Client: The target is a nucleotide kinase from Bacillales. The site is a helix, the loop after it and the adjoining strand, and the binder is an antibody Fv.

Target sequence: MKKLIMMNGTMGVGKSTVSEQLTKQLKPSIYLDGDWCWKMNPWVFSEENKRMVLGNITYLLNAYLANSCFDYIIFCWVMHQEQIIEEILNRLHGDYELHKMTLMCREEVLRAHILHDVKKESVRSIQ

Starting Fv: VH: EVQLVESGGGLVQPGGSLRLSCAASGFTLSNSWTTWVRQAPGKGLEWVSVITQTGSTYYADSVKGRFTISRHNSKNTLFLQMNSLRAEDTAVYYCARARGNREFDVWGQGTTVTVSS VL: DIQMTQSPSSLSASVGDRVTITCRASQSIDNDLNWYQQKPGKAPKLLIFAADRLYTGAPSRFSGSGSGTDFTLTISSLQPEDFATYYCQQTFSFSSRTFGQGTKLEIK

In silico complex, binder last:
């Protein structure tokens, strides 16, 4: 069963650093940073661009889920609203286990904080 | 194989309650979006409710406030609690699996609910 | 909610005919549209997903097309087992998965 690990948190909380470390420790794995899909100049936050970015993110995640090479898919992005998470999940298919992780405030130990539906100790032991 | 089986239908008076069950085998319900769809006699399909992978729930306006969808992960079973039943709730109730928005590929055979005085 | 309108509501055709059924959404749903076949007393079966992708095991005579608001299901050469009711469904909205009202395909 493939595992999709969604790493959420505020900007500057270290979520990309934790995500990159998880990618090195979990094998075989692939990593997507949602910000890679916003590398445009000028930066334009329009409804058309938001739809395109969401479509590109979900296209890449589906490609990773379909590829037999990977057991772990790690997706790192700032997802302030549960609606954004649901929008992404609505467009994913196939069989996978979802692990959502949110890194909490700067006073937190450098351990990922689990807010929703993560039932395995594997993420904690990796950290 | 991959299967969904509904149960709990029957005859009930207006204002009454029923609880429908949908037992899943061959896959884990919590890894999918699961949905209740109903069909009144001689009518089309009507979407009723969904529970998402994250446990969020959504309802059609016609049932909002009266019906509650839930999932018991250790039993791999989906439920629909139906309260304040009305004659227009008379239908065959199906549960269905979605793998995201692209595949409603597994359906149960349905369970019949009849609301009649 | 996104309203889905099918045309026609019913249709008579002969074996071997080419049949076209349409579905219109009240707003753009990109390609997030499924087609189902339902025979009396049976659960629906998925035929087409993502507007134009044939579901595994569905007959190749079925095809889908369209994007945005206007979608078409085509049966290239009607077979006896294709007499059924057909439904479209939008999956664009994660909080509502509305169906069209159905198209009944009957033997002429």
């Amino acid at each position: 069963m493939k595992k999709l690990i969604m790493m959420n948190g505020t900007m500057g909380v270290g979520k990309s650093t934790v995500s990159e470390q998880l990618t090195k420790q979990l094998k075989p794995s692939i990593y997507l940073d949602g910000d890679w899909c916003w590398k445009m100049n000028p930066w334009v936050f329009s409804e058309e661009n938001k739809r395109m970015v969401l479509g590109n993110i979900t296209y890449l995640l589906n490609a990773y889920l379909a590829n037999s090479c990977f057991d772990y898919i790690i997706f790192c992005w700032v997802m302030h609203q549960e609606q954004i998470i649901e929008e992404i999940l609505n467009r994913l298919h196939g069989d996978y286990e979802l692990h959502k992780m949110t890194l909490m405030c700067r006073e937190e130990v450098l351990r990922a904080h689990i807010l929703h539906d993560v039932k395995k100790e594997s993420v904690r032991s990796i950290q | 194989e991959v299967q969904l089986v509904e149960s709990g239908g029957g005859l009930v008076q207006p204002g009454g309650s029923l609880r429908l069950s949908c037992a899943a085998s061959g896959f884990t319900l919590s890894n999918s979006w699961t949905t209740w769809v109903r069909q009144a006699p001689g009518k089309g399909l009507e979407w009723v409710s969904v529970i998402t992978q994250t446990g969020s729930t959504y309802y059609a306006d016609s049932v909002k406030g009266r019906f509650t969808i839930s999932r018991h992960n250790s039993k791999n079973t989906l439920f629909l609690q139906m309260n304040s039943l009305r004659a227009e709730d008379t239908a065959v109730y199906y549960c269905a699996r979605a793998r995201g928005n692209r595949e409603f590929d597994v359906w149960g055979q349905g369970t019949t609910v009849t609301v009649s005085s | 909610d996104i309203q889905m309108t099918q045309s026609p509501s019913s249709l008579s055709a002969s074996v071997g005919d080419r049949v076209t059924i349409t579905c219109r959404a009240s707003q753009s749903i990109d390609n997030d549209l499924n087609w189902y076949q339902q025979k009396p007393g049976k659960a629906p079966k998925l035929l087409i997903f993502a507007a134009d992708r044939l579901y595994t095991g569905a007959p190749s005579r079925f095809s889908g097309s369209g994007s945005g608001t206007d979608f078409t299901l085509t049966i290239s050469s009607l077979q006896p087992e294709d007499f059924a009711t057909y439904y479209c469904q939008q999956t664009f909205s994660f909080s509502s998965r509305t169906f069209g009202q159905g198209t009944k395909l009957e033997i002429k």

Consultant: Every structure and outcome here comes from computational prediction, with no experimental check. Numbering runs sequentially along each chain, and binder residues are labelled heavy or light.

Client: The first candidate combines heavy Thr52Lys, Arg97Leu and Gly100Met with light Ser93Phe. Heavy Thr52 hydrogen-bonds to target Glu86, heavy Gly100 and light Ser93 graze target Asn90, and heavy Arg97 has no lasting contact.

Consultant: This is expected to be a much weaker binder, so the starting design remains the parent, our best so far. No reliable pose emerges, and no single substitution can be blamed.

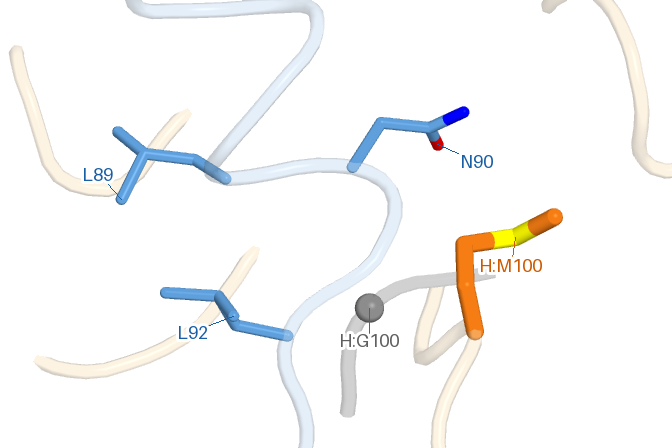
Heavy Gly100Met is overlaid on the parent's pose near target Leu89, Asn90 and Leu92, with the old residue gray, the new orange and the target blue. Dashes in these pictures mark polar contacts in a single prediction; the text follows the consensus of the predictions, so the two can differ.

Client: What about light Thr91Ile? The threonine's backbone hydrogen-bonds to target Asn90.

Consultant: A weaker binder is expected. The backbone bond survives and heavy Arg102 gains contact with target Arg91, so the contacts don't explain the decline.

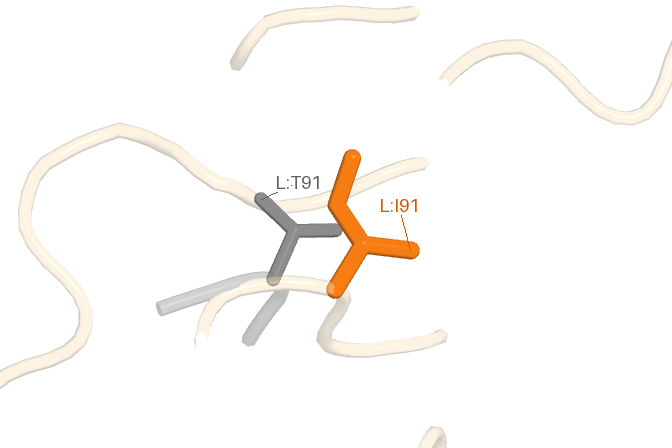
Light Thr91Ile is shown with no target residue near enough to draw.

Client: Light Arg97 also hydrogen-bonds to target Asn90. How does light Arg97Tyr fare?

Consultant: It is expected to be a far weaker binder. Tyrosine keeps that bond, while heavy Thr54 loses its packing against target Glu86. Perhaps this position needs a flexible, positive side chain more than a rigid ring.

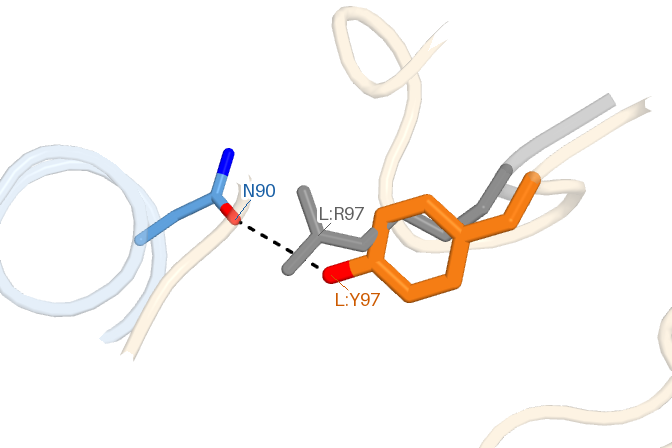
Light Arg97Tyr appears beside target Asn90.

Client: Heavy Asn101, in CDR-H3, rests against target Asn90. What does heavy Asn101Gly do?

Consultant: This candidate is expected to be a stronger binder and becomes the parent. Heavy Gly101 and Gly100 form backbone-to-backbone hydrogen bonds with target Leu92 and Gly94, respectively. Heavy Arg99 meets target Asp95, and light Asp30 gains a salt bridge to target Arg91. Removing the side chain probably lets the two backbones approach and pair.

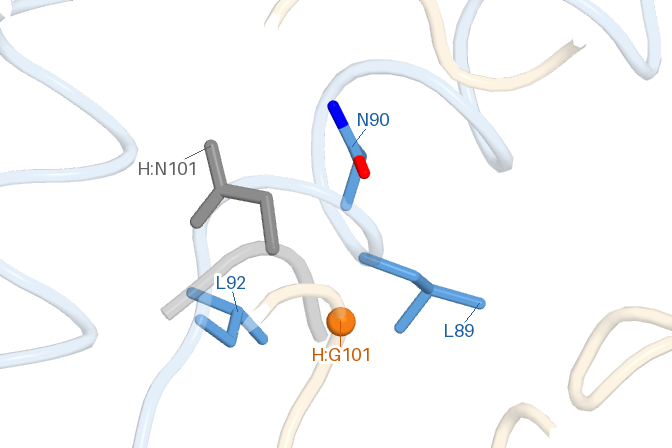
Heavy Asn101Gly is shown by target Leu89, Asn90 and Leu92, with the old binder overlaid on the new pose.

Client: Light Phe94 lies across target Gln83, Glu86, Glu87 and Asn90. And light Phe94Val?

Consultant: It is expected to bind about as well, and the parent stays. Valine keeps those contacts except target Gln83, while CDR-H3 gains bonds to the backbone of target Leu89 and Arg91 and loses the one to Gly94. A smaller hydrophobic group seems sufficient.

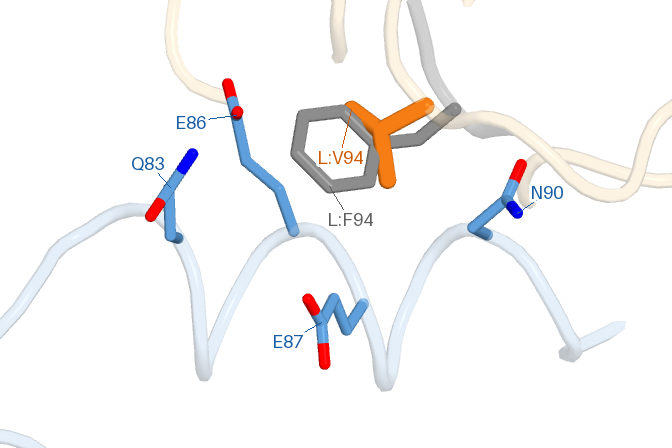
Light Phe94Val is drawn with target Gln83, Glu86, Glu87 and Asn90.

Client: Next is heavy Thr54Tyr. The threonine hydrogen-bonds to target Glu82 and Glu86.

Consultant: The expectation is a weaker binder. Tyrosine touches target Glu82, Ile85, Glu86, Leu89 and Lys100, with a backbone hydrogen bond to the lysine. However, the glutamate bonds disappear, as does the bond from heavy Gly100 to target Gly94. Broader packing apparently cannot replace a well-placed small hydroxyl.

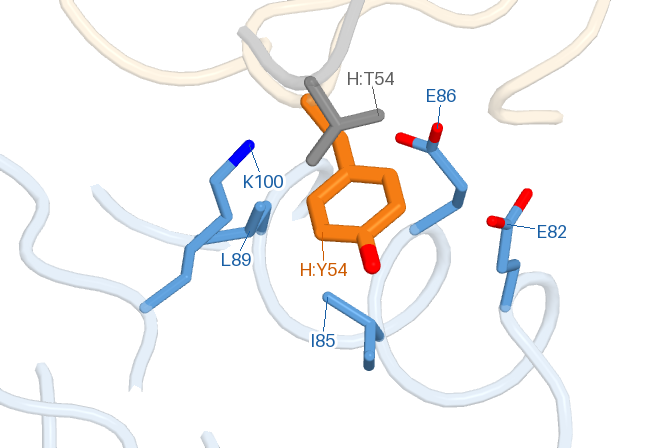
Heavy Thr54Tyr appears among target Glu82, Ile85, Glu86, Leu89 and Lys100.

Client: Heavy Ser32 makes no consistent target contact. What happens with heavy Ser32Tyr?

Consultant: A stronger binder is expected, and the substitution is carried forward. Tyrosine hydrogen-bonds to target Asp95, probably spanning a gap too wide for serine. That seems to outweigh losing light Asp30's salt bridge and heavy Thr54's packing against target Glu86.

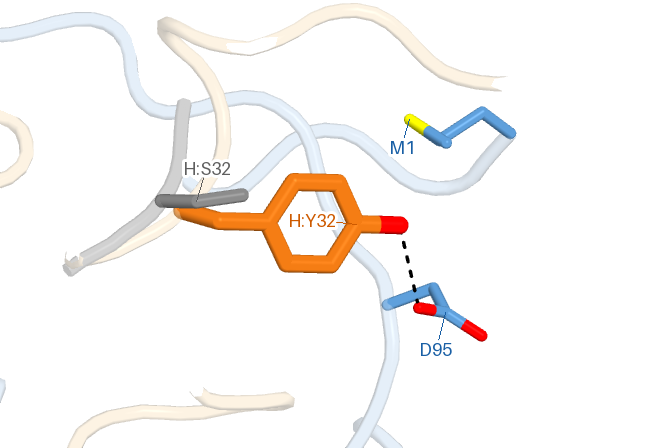
Heavy Ser32Tyr is shown with target Met1 and Asp95.

Client: Light Tyr55 has no regular target contact either. How about light Tyr55Phe?

Consultant: That one is expected to be a weaker binder. Phenylalanine makes no lasting contact, and heavy Gln53 newly touches target Leu89, which leaves the result unexplained.

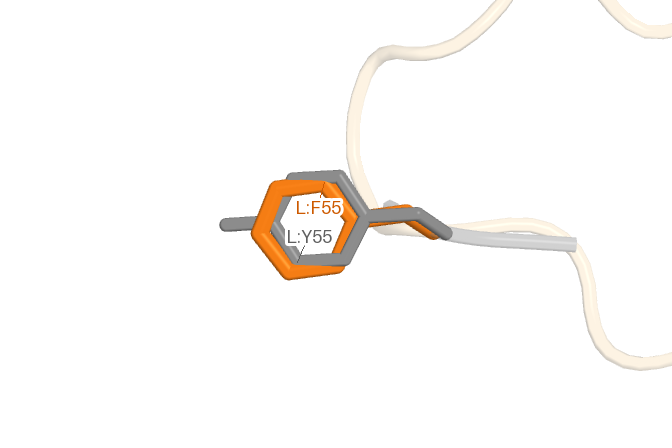
Light Tyr55Phe is pictured without any target residue in drawing range.

Client: Consider heavy Tyr58Leu and Gly101Ala with light Asp32Asn and Arg53His. Heavy Gly101 pairs with target Leu92, and light Asp32 forms a salt bridge with target Arg91. Heavy Tyr58 brushes target Glu86, and light Arg53 brushes target His93.

Consultant: Together they are expected to give a much weaker binder. The alanine only grazes target Asn90, the other new residues make no stable contact, and light Phe49 leaves target His93. Losing the backbone pairing and the salt bridge plausibly hurts, though their effects cannot be separated.

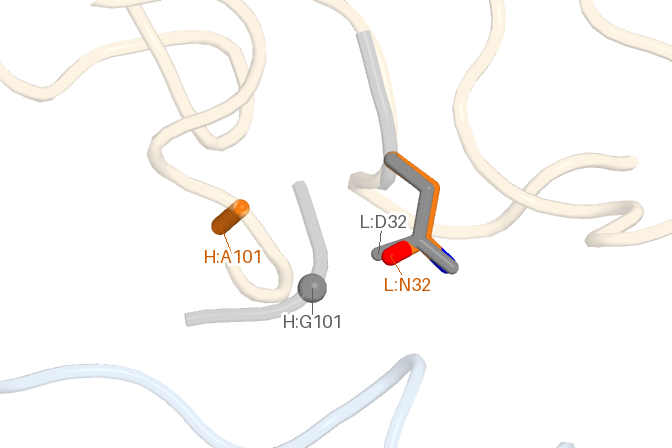
Heavy Gly101Ala and light Asp32Asn are shown with the old binder overlaid on the new pose and no target residue close enough to draw.

Client: What of heavy Tyr58Asp alone, where the tyrosine only skims target Glu86?

Consultant: It is expected to be a far weaker binder, with no dependable pose. A carboxylate near target Glu86 may be repelled. The ring may also support the binder's own loops, which would fit the candidate with leucine here too.

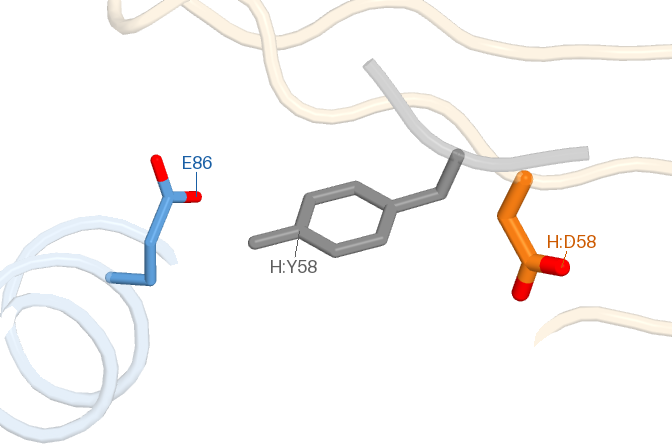
Heavy Tyr58Asp is drawn beside target Glu86.

Client: Another candidate has heavy Gln53Asn, Arg102Ser and Glu103Asp with light Arg97Lys. Heavy Gln53 bonds to target Tyr96, and light Arg97 to target Asn90. Heavy Arg102 lies against target Asn90 and Arg91 and bonds to target His93, which heavy Glu103 hardly reaches.

Consultant: This is expected to be a stronger binder, making it the new parent. Heavy Ser102 hydrogen-bonds to target Asn90's backbone, and heavy Asp103 bonds to and rests against target His93. Heavy Asn53 and light Lys97 preserve their predecessors' bonds, though heavy Ser56 loses its bond to target Glu86. Removing a positive charge beside target Arg91 may help, but no substitution is isolated.

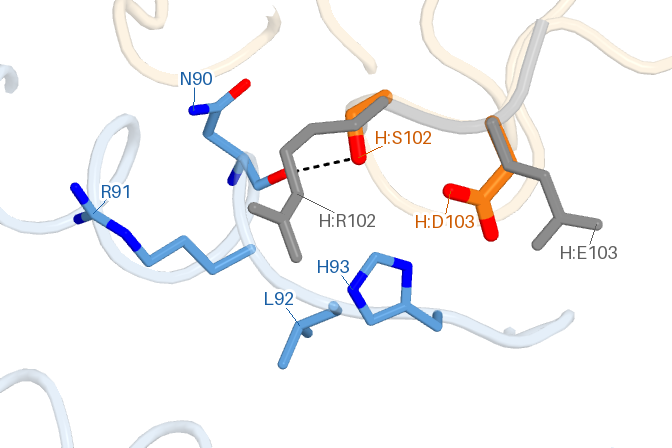
Heavy Arg102Ser and Glu103Asp appear with target Asn90, Arg91, Leu92 and His93.

Client: Now take heavy Tyr32Arg, Asn53Val and Ser56His with light Phe94Ser. Heavy Tyr32 and Asn53 bond to target Asp95 and Tyr96, respectively, heavy Ser56 grazes target Glu82 and Glu86, and light Phe94 covers the helix.

Consultant: The combination is expected to be a weaker binder. Heavy His56 and Tyr58 gain bonds to target Glu86, but heavy Arg32 and Val53 lose those to the target loop. Light Ser94 touches only target Asn90, and heavy Trp33 leaves target Leu89. Collectively, the losses probably outweigh the gains.

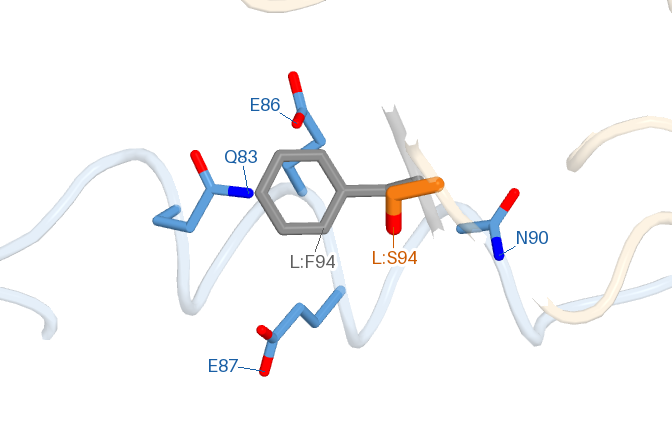
Light Phe94Ser is shown alongside target Gln83, Glu86, Glu87 and Asn90.

Client: How do heavy Ser56Asn, Gly101His and Ser102Tyr fare with light Asp32Glu? Heavy Ser56 skims target Glu82 and Glu86, heavy Gly101 and Ser102 bond to the target's backbone, and light Asp32 pairs with target Arg91.

Consultant: A much weaker binder is expected. There is no trustworthy pose to interpret, although two rings might crowd the close approach of CDR-H3.

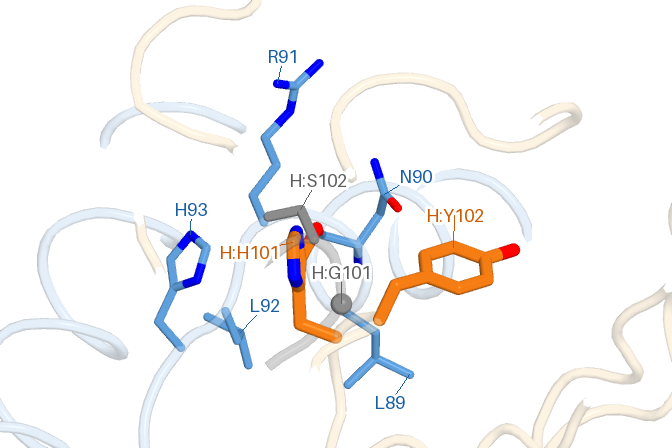
Heavy Gly101His and Ser102Tyr are drawn with target Leu89, Asn90, Arg91, Leu92 and His93.

Client: And light Phe94Gln, replacing the ring that lies on target Gln83, Glu86, Glu87 and Asn90?

Consultant: It is expected to be a far weaker binder. Glutamine touches target Glu87 and Asn90 and bonds to the former's backbone. Other hydrogen bonds appear, but heavy Asn31 and Tyr32 lose their packing against target Glu97 and Asp95. Since valine is tolerated, nonpolar cover probably matters more here than extra bonds.

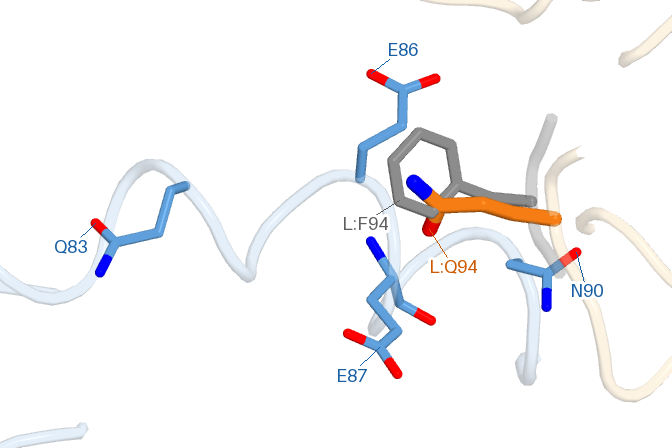
Light Phe94Gln appears next to target Gln83, Glu86, Glu87 and Asn90.

Client: Which design is best overall?

Consultant: The one carrying heavy Ser32Tyr, Gln53Asn, Asn101Gly, Arg102Ser and Glu103Asp with light Arg97Lys. It is expected to be a much stronger binder than the starting Fv, and its modelled interface is confident.

Final Fv: VH: EVQLVESGGGLVQPGGSLRLSCAASGFTLSNYWTTWVRQAPGKGLEWVSVITNTGSTYYADSVKGRFTISRHNSKNTLFLQMNSLRAEDTAVYYCARARGGSDFDVWGQGTTVTVSS VL: DIQMTQSPSSLSASVGDRVTITCRASQSIDNDLNWYQQKPGKAPKLLIFAADRLYTGAPSRFSGSGSGTDFTLTISSLQPEDFATYYCQQTFSFSSKTFGQGTKLEIK

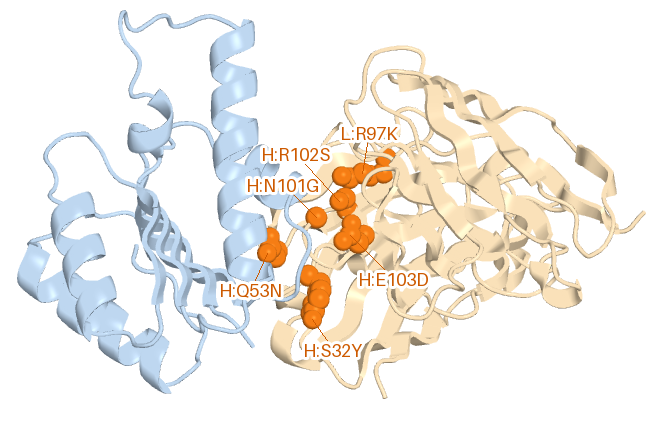
The whole final complex shows the target in pale blue and the binder in pale orange, with side chains that differ from the start as orange spheres.

Client: So what does this target want from a binder?

Consultant: The predictions favor a compact CDR-H3, with glycines at heavy 100 and 101 pairing with the backbone of target Leu89, Leu92 and Gly94. They also favor tyrosine at heavy 32 reaching target Asp95, a small hydroxyl at heavy 54 for target Glu82 and Glu86, and a hydrophobic side chain at light 94. Heavy Ser102 and Asp103 are supported only as part of a group.

The best design also keeps heavy Trp33 and a flexible, positive residue at light 97 against target Asn90, heavy Thr52 on target Glu86, an amide at heavy 53 for target Tyr96, and light Asp32 opposite target Arg91. The predictions argue against rings at heavy 54 or light 97, a polar residue at light 94, an acid at heavy 58 and, more tentatively, added bulk at heavy 100 to 102.